Student: The target is a putative transcriptional regulator of a viral defense system from Rufibacter, possibly just one domain of it: MEKFDQILLAVYVQVASLADPGDNPVTIASVQEALELTEQQLSVLLARLTEEGLIKISPIGTPPLLYLTRSGLARVRRKQNQAA

The starting binder is an antibody Fv: VH: QVQLVQSGAEVKKPGSSVKVSCKASGGNFSRHAYGWVRQAPGQGLEWVGSVTASSGTANYARKFQGRVTITADKSSNIAYMELTSLRFEDTAVYYCARIFFAGPGGDWNENTGSLDVWGQGTTVTVSS VL: QSALTQPPSASGSPGQSVTISCTGTYNNIGGLNSVSWYQQHAGKVPKLMIFEDNLRESGVPDRFSGSKSGNTASLTVSGLQAEDEADYYCSSLDKSSDSWVFGGGTKLTVL

The predicted pose of the binder on its target:
Amino acid sequence: MEKFDQILLAVYVQVASLADPGDNPVTIASVQEALELTEQQLSVLLARLTEEGLIKISPIGTPPLLYLTRSGLARVRRKQNQAA
Amino acid sequence: QVQLVQSGAEVKKPGSSVKVSCKASGGNFSRHAYGWVRQAPGQGLEWVGSVTASSGTANYARKFQGRVTITADKSSNIAYMELTSLRFEDTAVYYCARIFFAGPGGDWNENTGSLDVWGQGTTVTVSS
Amino acid sequence: QSALTQPPSASGSPGQSVTISCTGTYNNIGGLNSVSWYQQHAGKVPKLMIFEDNLRESGVPDRFSGSKSGNTASLTVSGLQAEDEADYYCSSLDKSSDSWVFGGGTKLTVL
């Protein structure tokens, strides 16, 4: 899904230069600012990405924090290699 | 990935009952709701109702209130729809479908949701 | 009959664009309730095409697009192809009946 890859990329560009991107979260607001999605649309897409195992959302953070999983990281790297 | 497999076709007499099963494989059964949609011959899609698998809470379209019971069995990953006091106009294909709802924290938001995975349908024929 | 009103039929030639309307009320489409669109080929099960008003389901070509304004949702099929010939249904939550509702369906014919 095209929107999945846009969300994954919006997370990835914030963490790609770090030593372990999957251990470095972002805020949901930072992803919404990067995309033309309503809050409701983003919530639905994040729920779908979580069901697919591509992201996780930590309930402990305030605000809740969004992480790429190993599978999410692999998918976004695959898409970037295809674009290269 | 997720598949919904429904029970076989049924032929029923007026006044009797039918119970259709919908077995989910793959995915997380308890994290979703399951809806039922029917389609009479040559007609459009008609909402029957749904059940939230985790809580067992059901919602029914007014047309079916009092005649339909929709349930979920988390231990077997099966949703059921039972329709009683069958009439000739209940002749239709009955589909189950998974409802995907919004909210990363598992919130039920009635304003959202879509039927993203459909079963193959179960033909119910009501005849004398 | 149906809470959501669709034209019963629509048609276009290959390569053209066709727009299918779905009109409701403030209790369904006109509120914050999301609109979904389903495609059903003859004799087949319905398939989700569009959810959350304008988001495409996985595997749906970008020539399918959704929009919503006021009480009316629209499905636009551009670059029309023979395989687009099918019935199309809109759906939304309807707060007046506390239930999901479907449009009556639109039979799209490719000429």

Where do they meet?

Tutor: Mainly on a helical face of the target that includes Q40, Q41, V44, L45, R48 and E51, near its N-terminus. Heavy-chain CDR-H3 and light-chain CDR-L2 supply most of the contacts. Numbering is sequential along each chain, and residues without a chain label are the target's. None of these binders has been made or assayed, so every structure and outcome is a prediction.

Student: How does heavy-chain P104I alter recognition of the target?

Tutor: Predicted recognition improves, and this mutant becomes the current lead. The proline in CDR-H3 rests against I57, whereas the isoleucine has no lasting target contact. Elsewhere, heavy-chain R31 gains a salt bridge to E51. Removing proline may let the loop settle differently, but the local contacts don't explain the gain.

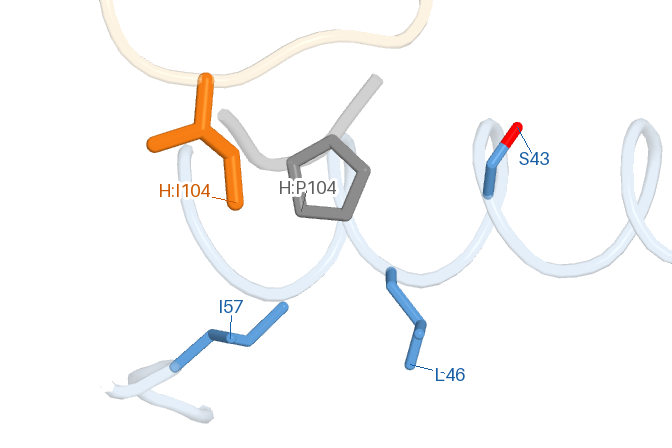
Heavy-chain P104I near S43, L46 and I57, with the old side chain gray, the new one orange and target residues blue. In every panel, a dashed line is a polar contact in that particular model; some don't hold up in repeat predictions, and the text doesn't count them.

Student: With heavy-chain S114L, is binding tightened or loosened?

Tutor: Tightened, by the look of the model, so the current lead takes on this substitution too. The CDR-H3 serine makes no steady target contact, while leucine just reaches V44 and R48. A little extra nonpolar surface may suit the valine and the aliphatic stem of the arginine.

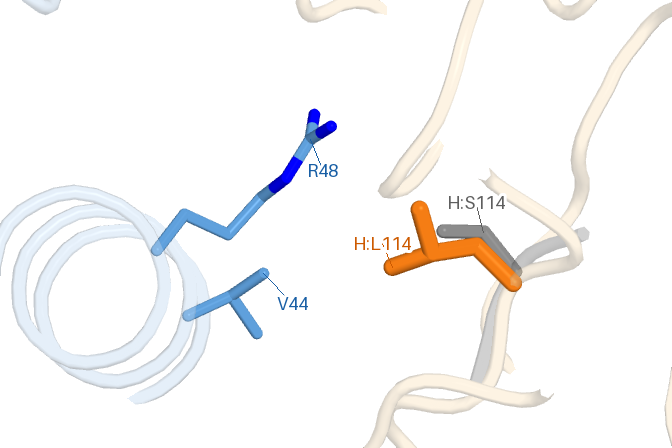
Heavy-chain S114L beside V44 and R48.

Student: Is binding gained or reduced with heavy-chain W108E?

Tutor: Reduced, in the prediction. Neither residue has a stable hold on the target from this CDR-H3 position. Yet heavy-chain A102 leaves S43, heavy-chain T112 leaves Q40, and light-chain L32 loses a backbone hydrogen bond to Q40. The tryptophan perhaps supports the loop's shape in a way a charged side chain cannot.

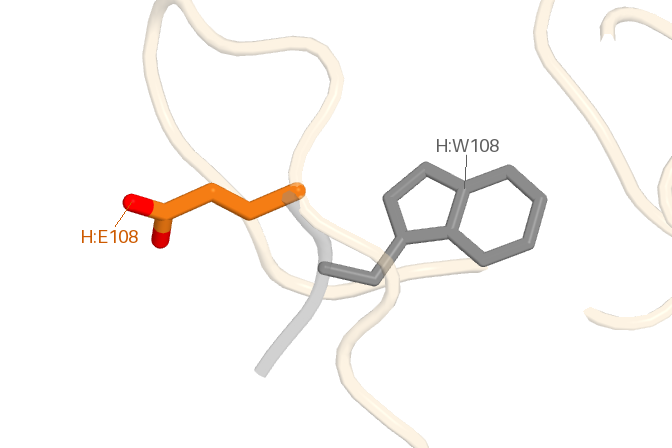
Heavy-chain W108E, with no target residue close enough to draw.

Student: Does light-chain L55I/S58R bind less or more avidly than the current lead?

Tutor: More avidly, as computed, and it becomes the current lead. Both positions are in CDR-L2. Isoleucine keeps the leucine's packing on Q41 and L45 and adds K3. Arginine, replacing a serine with no steady contact, forms salt bridges to E2 and E52 and lies against F4 and E52. Against that, it sits near the like-charged R75, and light-chain F51 loses contact with R48. Charge pairing is a plausible source of the gain, though this mutant cannot separate the substitutions.

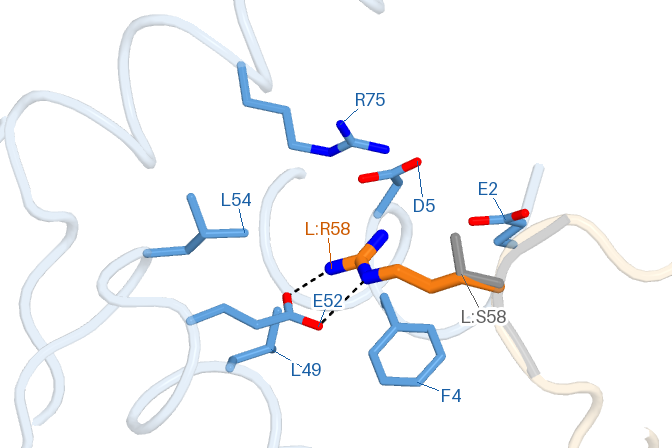
Light-chain S58R among E2, F4, E52 and R75.

Student: Briefly: heavy-chain G103M with light-chain R58F, and binding?

Tutor: The prediction is a severe impairment. Like the glycine, the CDR-H3 methionine has no consistent target contact. Phenylalanine packs against F4, E52, L54 and R75 but cannot form the arginine's salt bridges. At E51, heavy-chain R98 gains packing while heavy-chain H32 loses its hydrogen bond. The missing charge, the loss of a flexible glycine, or both could be responsible.

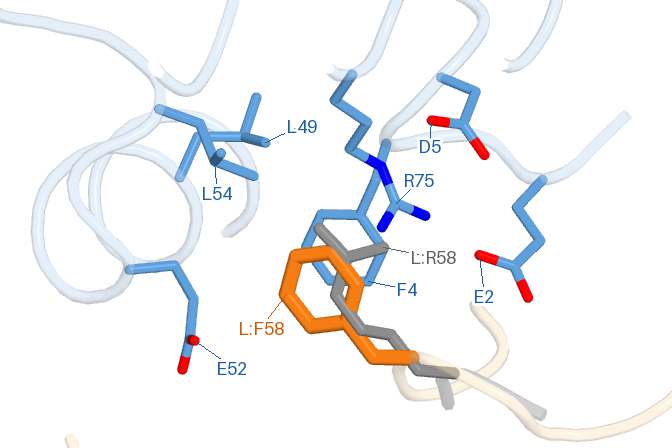
Light-chain R58F among E2, F4, E52, L54 and R75.

Student: How does binding shift, if at all, with heavy-chain L114W?

Tutor: Modelled binding shifts sharply downward. Tryptophan presses on V44, which leucine only brushes, but heavy-chain T112 comes away from Q40 and V44, and heavy-chain A102 from S43. Light-chain R58 also ends up near the like-charged R48. Since leucine beats both serine and tryptophan, there seems to be room for a medium side chain, while a bulky ring displaces its neighbours.

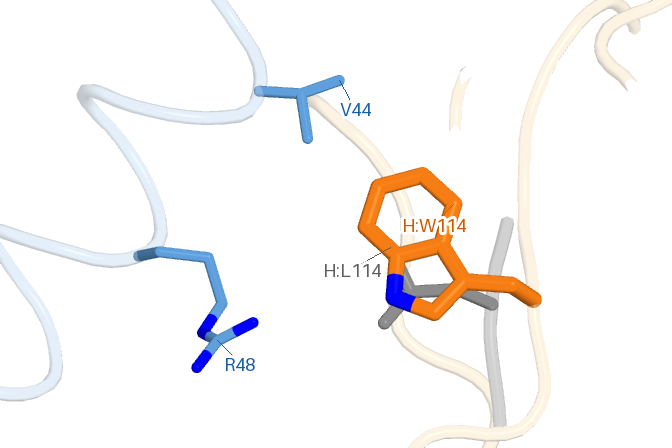
Heavy-chain L114W beside V44 and R48.

Student: How does light-chain E52V alter recognition?

Tutor: Predicted recognition worsens. Valine preserves this CDR-L2 residue's packing on Q40, Q41 and V44 and its backbone hydrogen bond to Q41, but it has no polar group to hydrogen-bond with Q40. Heavy-chain I104 picks up I28 and S43, while heavy-chain A102 loses S43. The new packing apparently doesn't make up for leaving the glutamine without its partner.

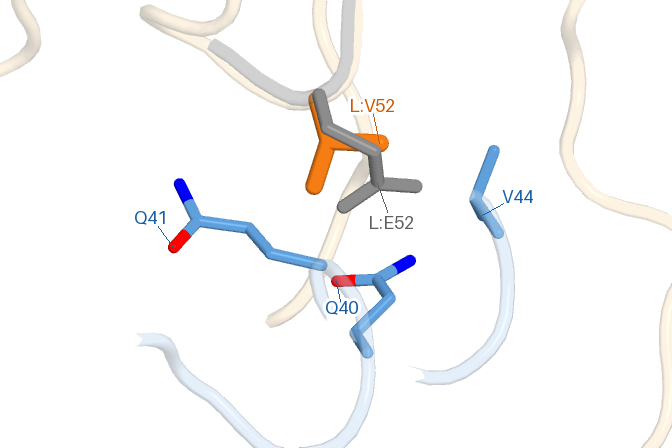
Light-chain E52V against Q40, Q41 and V44.

Student: With light-chain R56G, is binding tightened or loosened?

Tutor: Seemingly neither, in the model, so the current lead stays. Arginine and glycine both merely graze F4. Although this position is in CDR-L2, its side chain appears to contribute little.

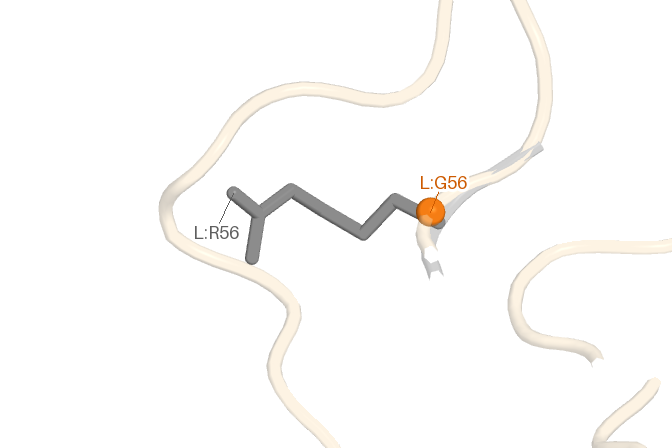
Light-chain R56G, with no target residue near enough to show.

Student: Is binding gained or reduced with light-chain F51L?

Tutor: It is predicted to be reduced. This framework phenylalanine covers F4, V44 and L45, whereas leucine only skims V44 and R48. Heavy-chain I104 finds S43 and P64, and heavy-chain W108 finds T50, but heavy-chain A102 loses S43, and both heavy-chain T112 and light-chain L32 lose Q40. This hydrophobic patch probably needs the breadth of the ring.

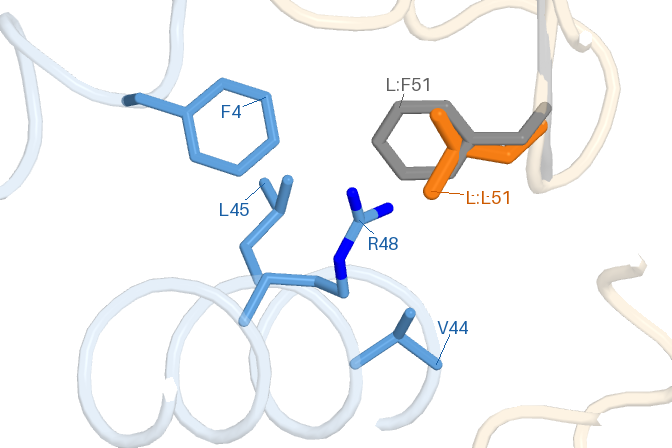
Light-chain F51L facing F4, V44, L45 and R48.

Student: Does heavy-chain H32N bind less or more avidly than the current lead?

Tutor: Far less avidly, as computed. The CDR-H1 histidine hydrogen-bonds to E51, and asparagine makes no steady contact. Heavy-chain A102 also slips off S43 and V44, and heavy-chain T112 off Q40. Asparagine can donate hydrogen bonds, but it may be too short to do so here.

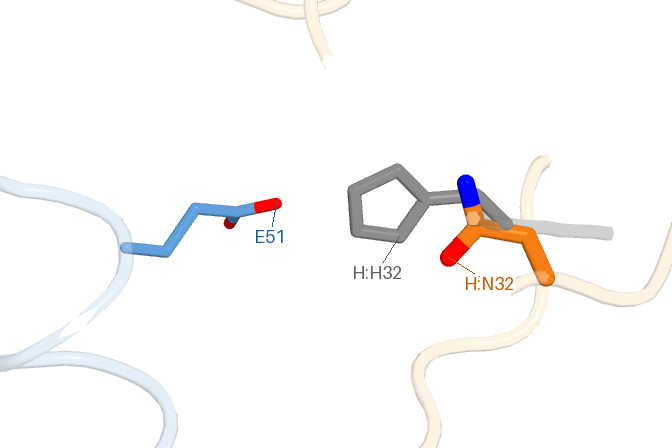
Heavy-chain H32N near E51.

Student: Briefly: heavy-chain R98Y and binding?

Tutor: It impairs predicted binding greatly. The arginine at the base of CDR-H3 forms a salt bridge with E51, which tyrosine hardly reaches. The binder shifts on the target, losing the contacts of heavy-chain A102 with S43, light-chain L32 with Q40, and the salt bridge from light-chain R58 to E2. Such distant losses suggest that this charge pair anchors the whole arrangement.

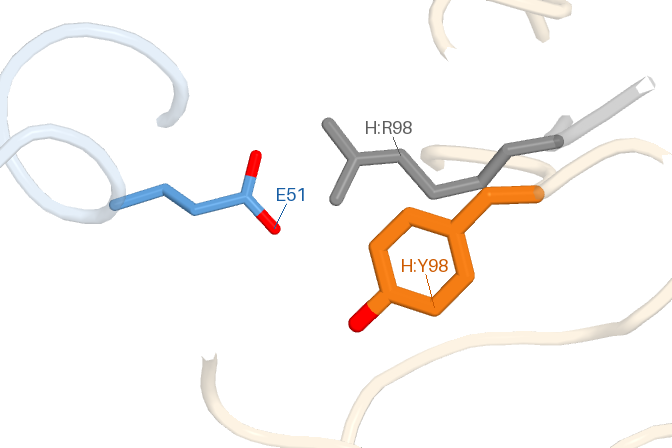
Heavy-chain R98Y near E51.

Student: How does binding shift, if at all, with light-chain L32I/E57P?

Tutor: Steeply downward, in the prediction. In the current lead, light-chain L32 in CDR-L1 has a backbone hydrogen bond to Q40, and light-chain E57 in CDR-L2 a salt bridge to R48. The mutant cannot be placed reliably on the target, so its contacts are unknown. Proline removes the charge and constrains the backbone, which could be costly, but the substitutions aren't separated here.

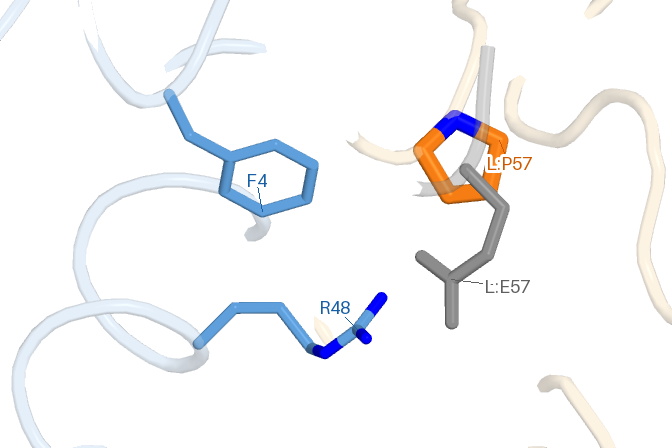
Light-chain E57P near F4 and R48, with the mutant laid onto the current lead's pose.

Student: How does light-chain L32G alter recognition?

Tutor: Predicted recognition is essentially unchanged, and the current lead stays. Glycine loses the backbone hydrogen bond to Q40, so both that bond and the leucine seem dispensable. This points toward light-chain E57P as the trouble in the previous mutant, although a branched isoleucine could cause problems that glycine doesn't.

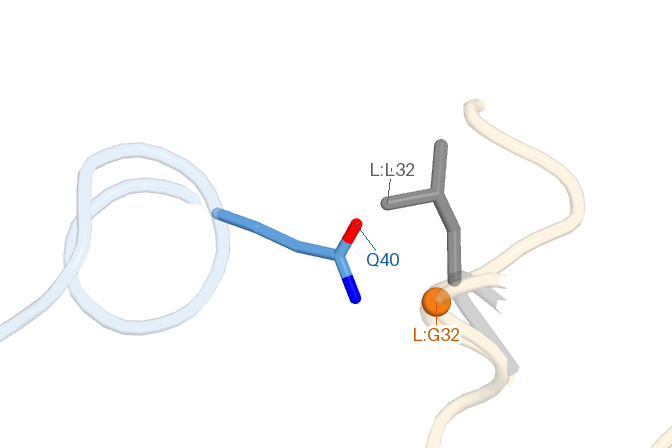
Light-chain L32G near Q40.

Student: With light-chain R58N, is binding tightened or loosened?

Tutor: Much loosened, by the look of the model. Asparagine still lies against F4 and avoids the like charge of R75, but it loses the salt bridges to E2 and E52 and the packing on E52. This substitution isolates the arginine, and suggests that its reach and charge are worth far more than any repulsion from R75.

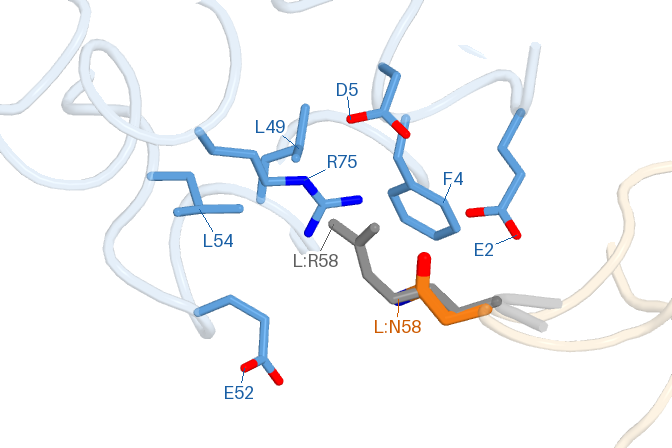
Light-chain R58N among E2, F4, E52 and R75.

Student: Is binding gained or reduced with heavy-chain F100I plus light-chain R58Y?

Tutor: Heavily reduced, as computed. The CDR-H3 phenylalanine spans A47, R48 and E51, while isoleucine keeps only R48. Tyrosine packs on E2, F4 and R75 and hydrogen-bonds to R75, but the salt bridges go, as does the bond from light-chain L32 to Q40. The blame can't be divided, though every mutant giving up light-chain R58 fares much worse.

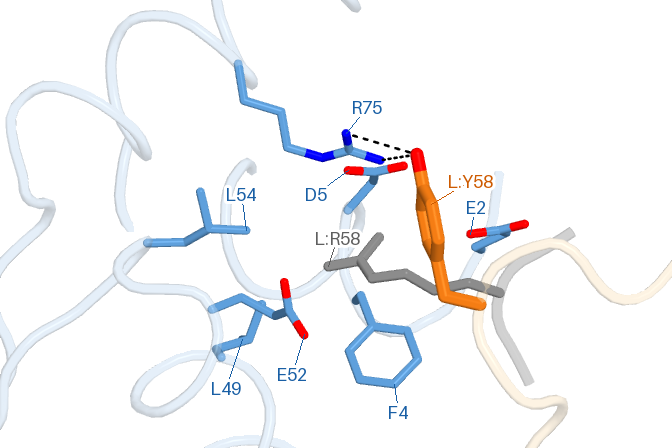
Light-chain R58Y among E2, F4, E52 and R75.

Student: Does heavy-chain N109Q bind less or more avidly than the current lead?

Tutor: About equally avidly, in the prediction, so it isn't kept. The CDR-H3 asparagine is only just in touch with Q40. The longer glutamine hydrogen-bonds to S43, and heavy-chain N111 gains a hydrogen bond to Q40. These may simply replace bonds to water, for little net benefit.

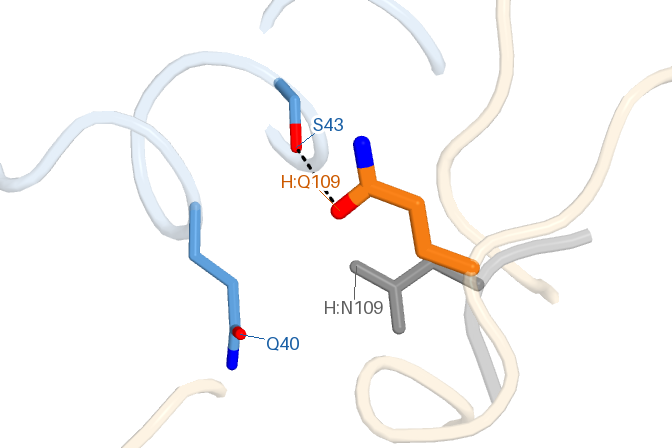
Heavy-chain N109Q near Q40 and S43.

Student: Which design is best overall?

Tutor: The one combining heavy-chain P104I/S114L with light-chain L55I/S58R. It has a confidently modelled interface and is predicted to bind far better than the starting antibody. Its sequence is: VH: QVQLVQSGAEVKKPGSSVKVSCKASGGNFSRHAYGWVRQAPGQGLEWVGSVTASSGTANYARKFQGRVTITADKSSNIAYMELTSLRFEDTAVYYCARIFFAGIGGDWNENTGLLDVWGQGTTVTVSS VL: QSALTQPPSASGSPGQSVTISCTGTYNNIGGLNSVSWYQQHAGKVPKLMIFEDNIRERGVPDRFSGSKSGNTASLTVSGLQAEDEADYYCSSLDKSSDSWVFGGGTKLTVL

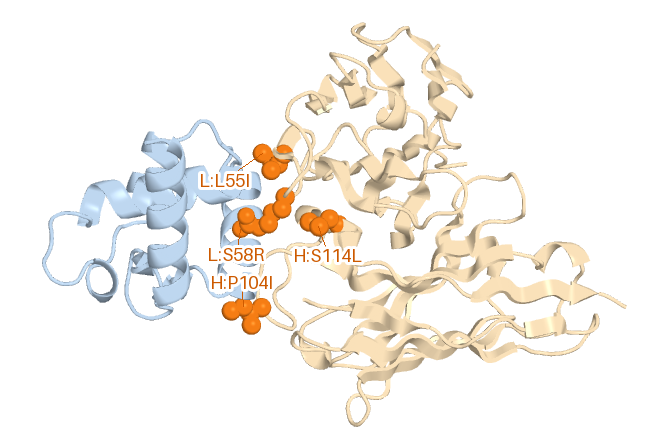
The whole final complex, with the target pale blue, the binder pale orange and the side chains that differ from the start as orange spheres.

Student: So what does this target want from a binder?

Tutor: The predictions favor well-placed partners for its glutamates: heavy-chain R98 and H32 at E51, and a long, positive side chain at light-chain 58 for E2 and E52. They also favor a hydrogen-bonding side chain at light-chain 52 for Q40. Keeping light-chain E57 opposite R48 looks prudent, though it is never changed alone.

On the hydrophobic surface, they favor an aromatic ring at light-chain 51 over F4, V44 and L45, and a medium aliphatic residue at heavy-chain 114. Heavy-chain F100 and light-chain I55 add packing whose separate value is unknown. Isoleucine does better than proline at heavy-chain 104, and tryptophan better than glutamate at heavy-chain 108, apparently indirectly. Light-chain 32 and 56 tolerate glycine, and heavy-chain 109 tolerates glutamine.

The predictions argue against trading salt bridges or the key hydrogen bonds for packing, shrinking the ring at light-chain 51, crowding heavy-chain 114 and, less certainly, putting proline at light-chain 57.